# Side-chain substitutions in a nanobody designed against a DUF1902 domain-containing protein

The site on this DUF1902 domain-containing protein posed a mixed chemical problem. Its helices and loops placed greasy side chains beside charged ones and exposed backbone, so a binder had to cover nonpolar surface while accommodating the polar groups around it. All structures were modeled, and every effect on binding is a prediction, not a measurement.

Target sequence: MKRTFFVRAIWDDEVNRYYSESDISGLAIETDTLDEFEEVLNDVAAELVFANHISREDIASIPLKDLVPTIVWQRPVERAA

Starting nanobody: EVQLVESGGGLVQPGGSLRLSCTASGMISKIVLIGWYRQAPGNQRELAATILGLTFTNYADSVKGRFTISRDKNTVYLQMNSLKPEDTAVYYCHLAQVDDDGEENHYWGQGTQVTVSS

Co-folded model of the target and the binder:
Amino acid sequence: MKRTFFVRAIWDDEVNRYYSESDISGLAIETDTLDEFEEVLNDVAAELVFANHISREDIASIPLKDLVPTIVWQRPVERAA
Amino acid sequence: EVQLVESGGGLVQPGGSLRLSCTASGMISKIVLIGWYRQAPGNQRELAATILGLTFTNYADSVKGRFTISRDKNTVYLQMNSLKPEDTAVYYCHLAQVDDDGEENHYWGQGTQVTVSS
């Protein structure tokens, strides 16, 4: 079972927004700031992992401590104004 | 450190409905497994329904299609429809979470009686 997932925030110079790149299926975040990005990420990432990356069989056979995903999020250095 | 308060049990006729509530308080992790177990006299405690996080639900075959578990913040609900005498039991709220040290901790409510009888 996949337990470690990666999330990056990528700055889009054309629209001046951050968008997400991730191996979490269904994750799509777009925000004006990294603070907003991190807030949305913290709200949704685990639920998407549960919905898209674990099965009913995993719940029955795997302890909770091993079902909790590790989300690798390195907050990028904010761009200079 | 986690406290669970159950409500909503009672006496109901076969075919009726009840809604159980369980409110968790204390130091609750972002990711928790919350559920309802039930125990009829002379039987072992058995799983009825669980919810992992906010939306990932699992049900015992005996209640599937009749019971619905849902969660709003730290309150978990069990909507029980089409109740049968076989559903008569004490229903216990259960919470499992992983603490900062990586240890899995389990908490139980006091139980609420559900009786389905004519």

Numbering is sequential along each chain and follows no antibody scheme. Each variant was compared with its parent, the best design up to that point. Substituted residues belong to the binder, and the residues they contact belong to the target.

## Isoleucine 31 to tyrosine and phenylalanine 56 to glutamine

In CDR1, Ile31 lay against target Ala46, Phe50 and Val68. In CDR2, Phe56 covered target Phe50, Ile54, Ser55, Arg56 and Ile59. The prediction for the pair was a gain in binding, and this variant became the parent. Tyr31 kept the old contacts and reached Pro69, while Gln56 hydrogen-bonded to the Ile54 backbone and still touched Ile59. Either substitution, or both, could have been responsible.

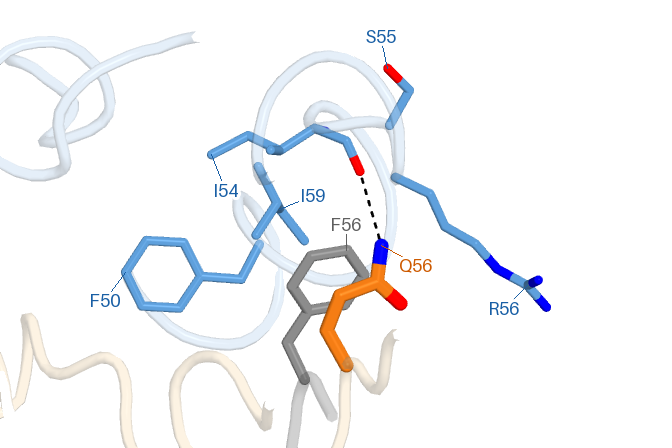
Phenylalanine 56 to glutamine near target Phe50, Ile54 and Arg56, with the old side chain gray, the new one orange and target residues blue. Here and below, any dashes link polar atoms that lie close in one sampled model; the description keeps to bonds found in a majority of the models.

## Glutamine 56 to lysine

Gln56 had one backbone partner, target Ile54. Modeling lysine there suggested better binding, and it was carried forward. Lys56 hydrogen-bonded to the backbone of Phe50, Ala51 and Ile54 and rested against Phe50 and Ile59. Its ammonium group probably suited the carbonyl oxygens clustered where the helix ends. This apparently outweighed the like charge of target Arg56 and the loss of hydrogen bonds from binder Thr55 to Glu47.

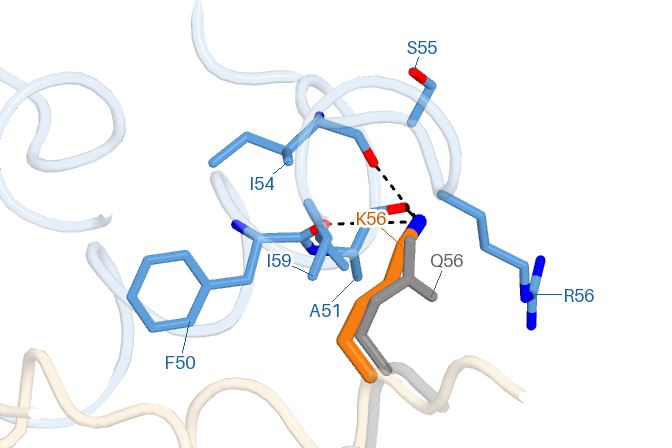
Glutamine 56 to lysine near target Phe50, Ala51, Ile54 and Arg56.

## Leucine 52 to phenylalanine

Leu52 in CDR2 nestled against target Phe50, Ile54 and Ile59. The predicted effect of phenylalanine was strongly detrimental. The variant could not be placed reliably on the target, so crowding by the rigid ring was only a conjecture.

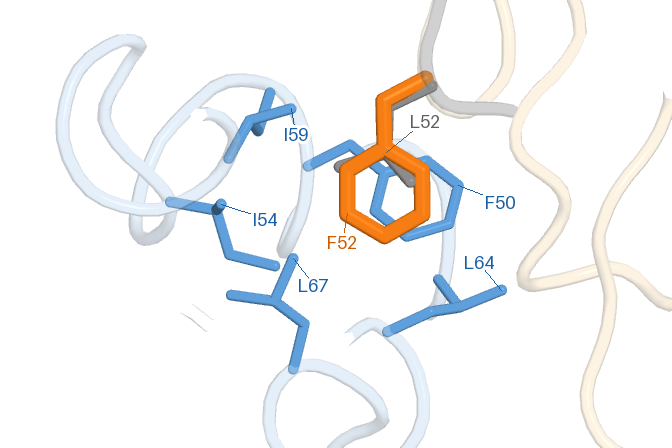
Leucine 52 to phenylalanine near target Phe50, Ile54 and Ile59.

## Leucine 54 to isoleucine and threonine 55 to glycine

Leu54 lay against target Glu47 and hydrogen-bonded to it through its own backbone, while Thr55 only grazed it. Together, the substitutions were expected to make the nanobody bind worse. Both positions kept their contacts, which left the loss unexplained. Altered branching or a more flexible loop may have contributed.

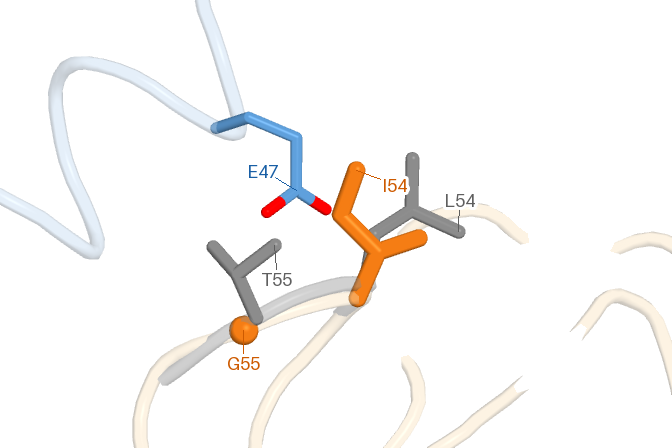
Leucine 54 to isoleucine and threonine 55 to glycine beside target Glu47.

## Histidine 106 to glutamate

His106 in CDR3 had no lasting contact with the target. The computed verdict for glutamate was little change in binding, and the parent was retained. Glu106 also found no partner, so its charge was probably too remote to matter.

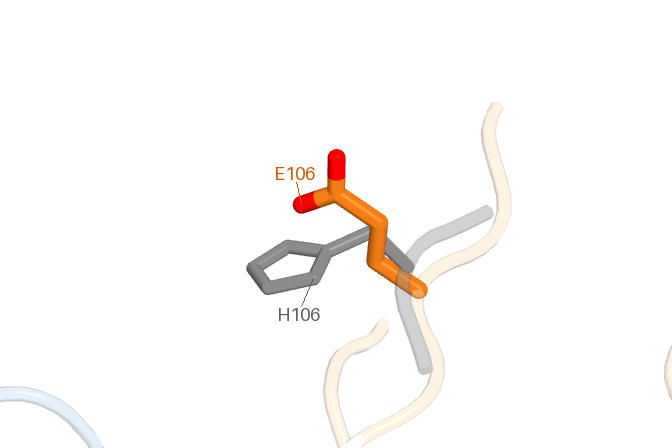
Histidine 106 to glutamate, with no target residue close enough to be drawn.

## Lysine 56 to aspartate

Lys56 engaged the backbone of target Phe50, Ala51 and Ile54. Modeling aspartate suggested much poorer binding. Asp56 hardly reached these residues, and binder Thr57 lost its backbone hydrogen bond to target Arg56. A short carboxylate cannot donate hydrogen bonds to carbonyls and would tend to repel them, which evidently mattered more than any attraction to the arginine.

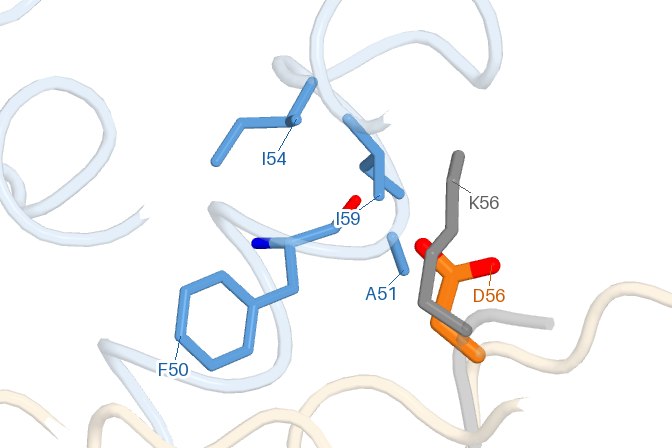
Lysine 56 to aspartate near target Phe50, Ala51, Ile54 and Ile59.

## Threonine 50 to valine

Thr50 in CDR2 only brushed target Ile59. The modeled effect of valine on binding was roughly neutral, and it was not kept. The similarly sized Val50 remained peripheral. Binder Lys56 lost its hydrogen bond to Phe50 but also its proximity to target Arg56, changes that may have offset each other.

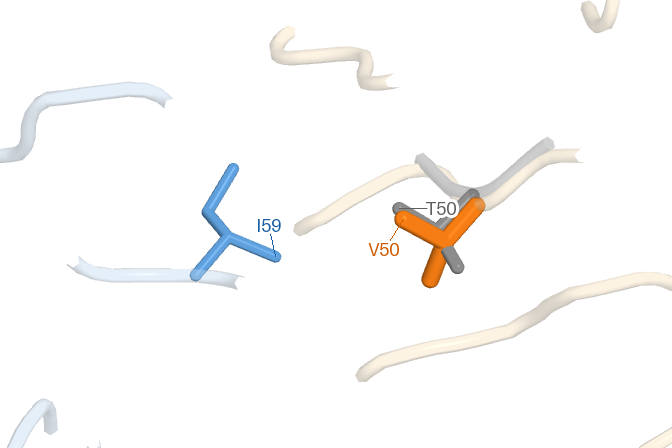
Threonine 50 to valine beside target Ile59.

## Leucine 33 to threonine

Leu33 in CDR1 touched target Ile59 and Leu64. With threonine, the nanobody was predicted to bind about as before, and leucine stayed. Thr33 scarcely reached Leu64, while binder Asn58 picked up Ile59. The leucine's packing therefore seemed dispensable or readily compensated.

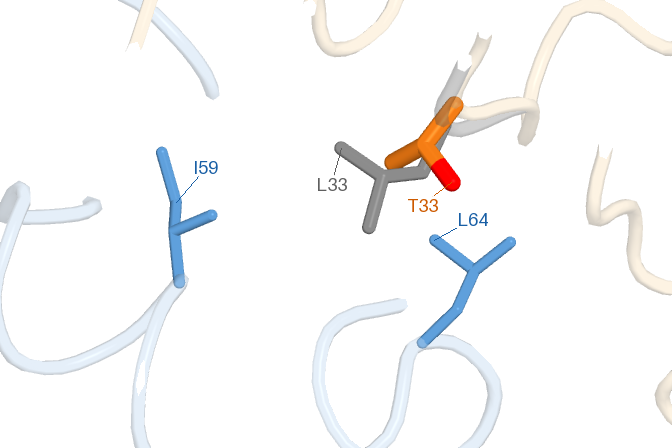
Leucine 33 to threonine near target Ile59 and Leu64.

## Tyrosine 31 to methionine and leucine 54 to isoleucine

Tyr31 spanned target Ala46, Phe50, Val68 and Pro69, and Leu54 held Glu47. The prediction for this pair was a large loss of binding. Both replacements kept those partners, but binder Lys56 lost its hydrogen bond to Ala51, and binder Leu33 and Val98 lost some packing. The interface may have loosened, though neither substitution could be blamed individually.

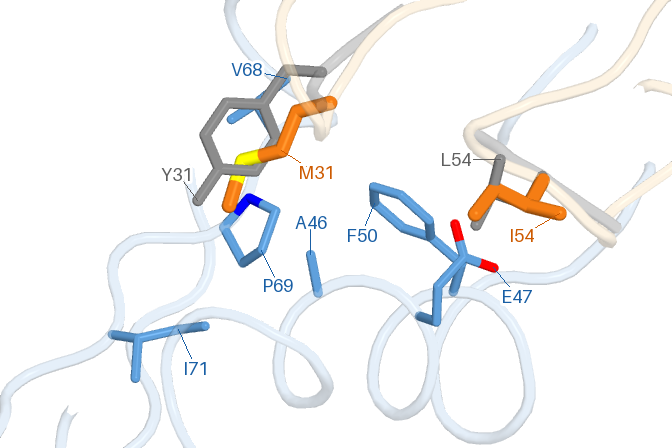
Tyrosine 31 to methionine and leucine 54 to isoleucine near target Ala46, Glu47, Phe50, Val68 and Pro69.

## Tyrosine 31 to alanine

The ring of Tyr31 covered the nonpolar patch from target Ala46 to Pro69. Modeling alanine suggested poorer binding. Ala31 kept Phe50 and Val68 but lost Ala46 and Pro69, and binder Lys30 lost its hydrogen bond to the Asn42 backbone. A methyl group was probably too small to cover this surface.

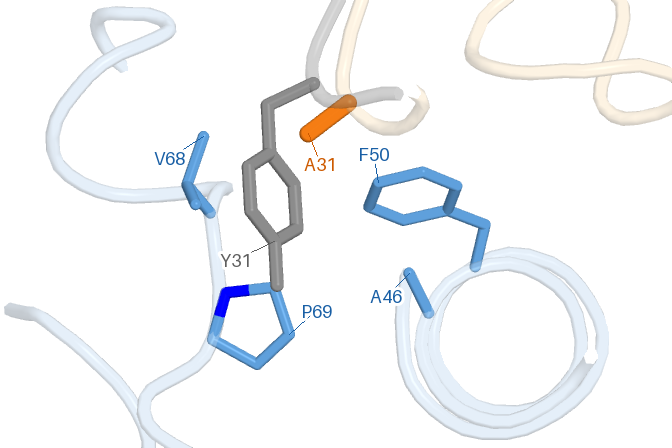
Tyrosine 31 to alanine near target Ala46, Phe50, Val68 and Pro69.

## Asparagine 58 to tyrosine

Asn58 in CDR2 leaned on target Arg56. The predicted effect of tyrosine on binding was favorable, and this variant became the parent. Tyr58 extended across Arg56, Ile59 and Ala60, although binder Leu33 lost touch with Ile59. The broad ring likely buried more of this helix, and aromatic faces generally pair well with arginine.

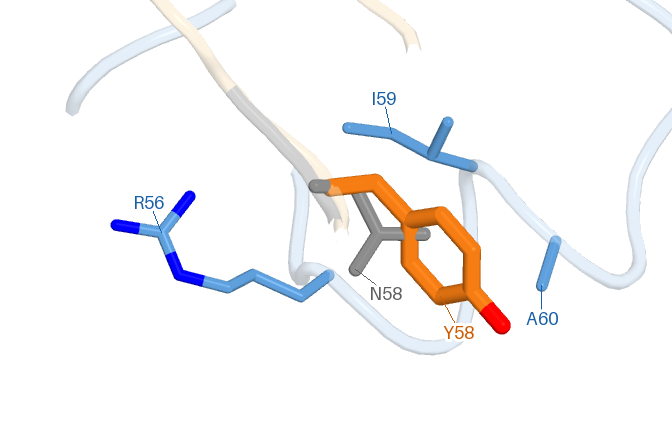
Asparagine 58 to tyrosine near target Arg56, Ile59 and Ala60.

## Alanine 96 to leucine

Ala96 in CDR3 lay just within reach of target Leu64. Leucine was expected to leave binding much the same and was not adopted. Leu96 did pack against Leu64, but binder Leu33, Val98 and Glu104 already surrounded that residue, perhaps leaving little to gain.

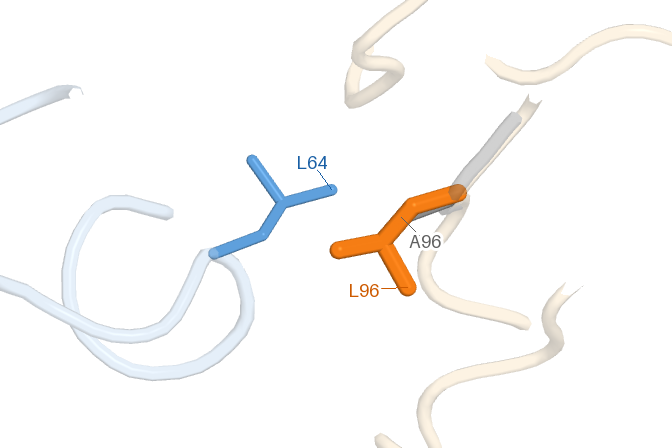
Alanine 96 to leucine beside target Leu64.

## Glutamate 104 to glutamine

Glu104 in CDR3 touched target Leu64 and hydrogen-bonded to the backbone of Leu64 and Lys65. The prediction for glutamine was no clear change in binding, so glutamate remained. Gln104 kept the packing and the bond to Lys65, suggesting that the negative charge was not essential.

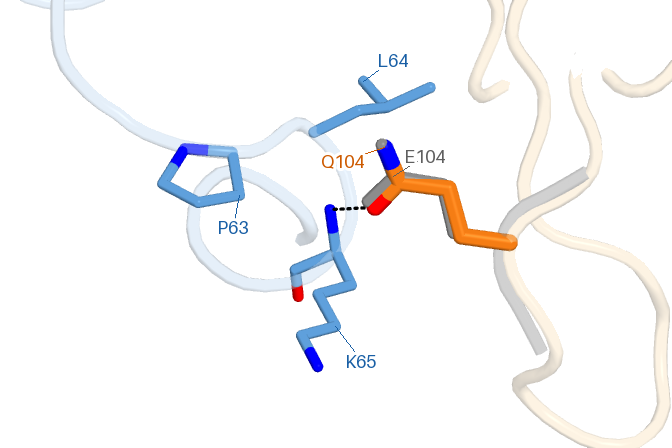
Glutamate 104 to glutamine near target Pro63, Leu64 and Lys65.

## Leucine 33 to isoleucine and alanine 96 to leucine

Leu33 rested on target Leu64, which Ala96 only skimmed. Modeling both substitutions suggested much poorer binding. Ile33 additionally reached Leu67 and Val68, and Leu96 met Leu64 and Lys65, but binder Tyr31 lost Phe50 and Val68, and binder Lys30 lost Asn42. Because Leu96 alone had been tolerated, Ile33 or the combination probably displaced CDR1.

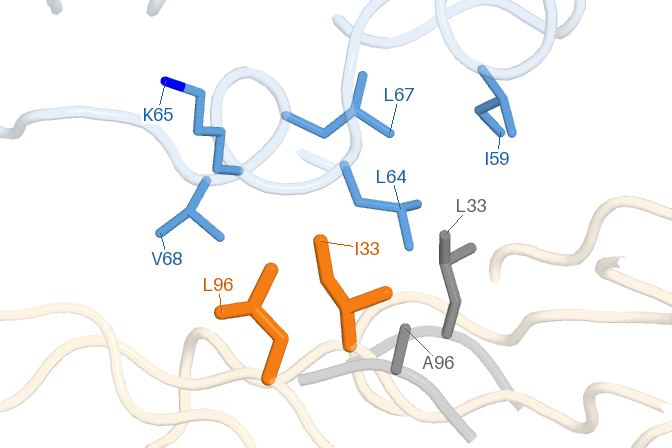
Leucine 33 to isoleucine and alanine 96 to leucine near target Leu64, Lys65, Leu67 and Val68.

## Leucine 52 to phenylalanine in the Tyr58 parent

In this parent, Leu52 still met target Phe50, Ile54 and Ile59. The computed effect of phenylalanine on binding was again strongly detrimental. Phe52 kept those neighbors and added Leu64 and Leu67, so lost contacts did not explain the result. The ring may have fitted this space only with strain.

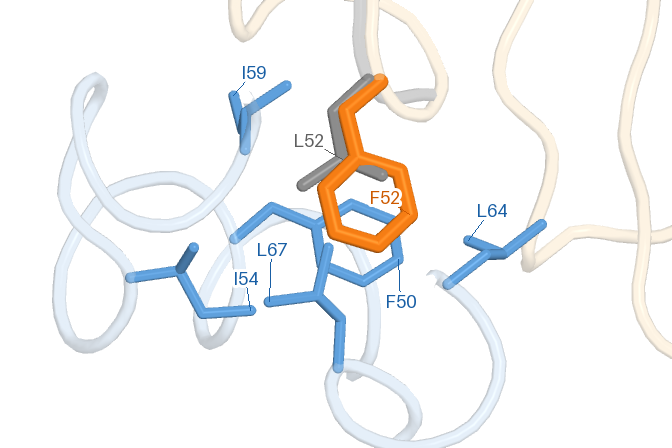
Leucine 52 to phenylalanine among target Phe50, Ile54, Ile59, Leu64 and Leu67.

## Leucine 52 to tryptophan and glutamate 104 to glycine

Leu52 occupied the same nonpolar cluster, while Glu104 held the backbone of target Leu64 and Lys65. The pair was predicted to make the nanobody bind far worse. Trp52 spread to target Ser55 and Arg56 and hydrogen-bonded to the Ile54 backbone, and the Gly104 backbone bonded to Thr70. The binder shifted, pulling its Tyr31 off Val68 and Pro69. Excess bulk at position 52 would agree with the phenylalanine results, but the lost glutamate could also have contributed.

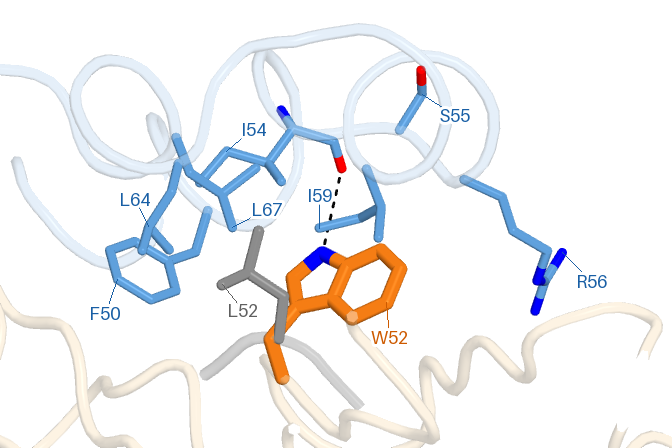
Leucine 52 to tryptophan near target Phe50, Ile54, Ser55, Arg56 and Ile59.

## Valine 32 to serine

Val32 in CDR1 made only glancing contact with target Leu64. The prediction for serine was essentially no change in binding, and the parent stood. Ser32 was equally marginal, which probably explained the tolerance.

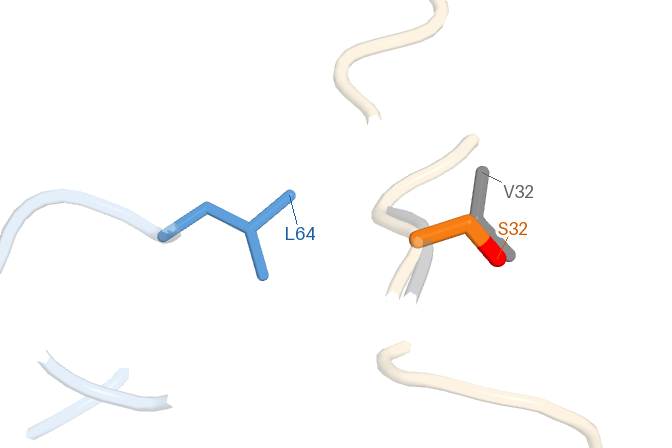
Valine 32 to serine beside target Leu64.

## The resulting design

The best design combined isoleucine 31 to tyrosine, phenylalanine 56 to lysine and asparagine 58 to tyrosine. It was predicted to bind far better than the starting nanobody, with a confidently modeled interface.

Final nanobody: EVQLVESGGGLVQPGGSLRLSCTASGMISKYVLIGWYRQAPGNQRELAATILGLTKTYYADSVKGRFTISRDKNTVYLQMNSLKPEDTAVYYCHLAQVDDDGEENHYWGQGTQVTVSS

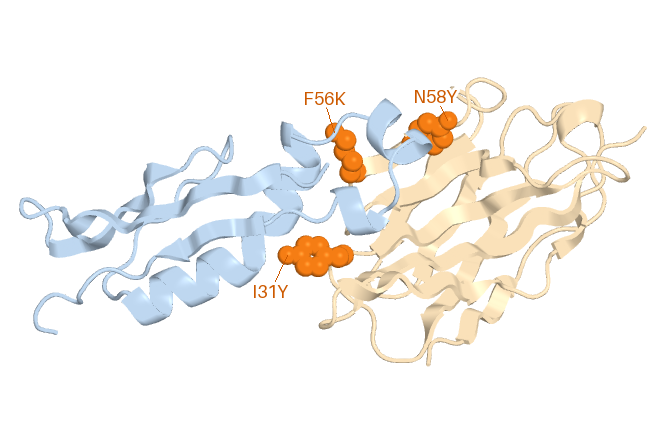
The final complex, with the target pale blue, the binder pale orange and side chains that differ from the start as orange spheres.

## What the predictions favored at this site

The predictions favored a broad aromatic side chain at binder position 31, over target Ala46, Phe50, Val68 and Pro69, and another at 58, along target Arg56, Ile59 and Ala60. Between them, position 52 preferred leucine, and position 56 preferred a long, positively charged hydrogen-bond donor facing the backbone of Phe50, Ala51 and Ile54. Binder Leu54 and Thr57 added backbone hydrogen bonds, while binder Val98 and either glutamate or glutamine at 104 held target Leu64 and Lys65. Binder positions 32, 50, 96 and 106 tolerated the single substitutions tried, as did 33 with threonine.

The models argued against aromatic bulk at 52, aspartate at 56 and alanine at 31. Isoleucine at 33 or 54 also warranted caution, although each was tested only in combination. Extra contacts alone did not ensure better predicted binding, and the favored side chains were those that matched the local chemistry while leaving the main anchors in place.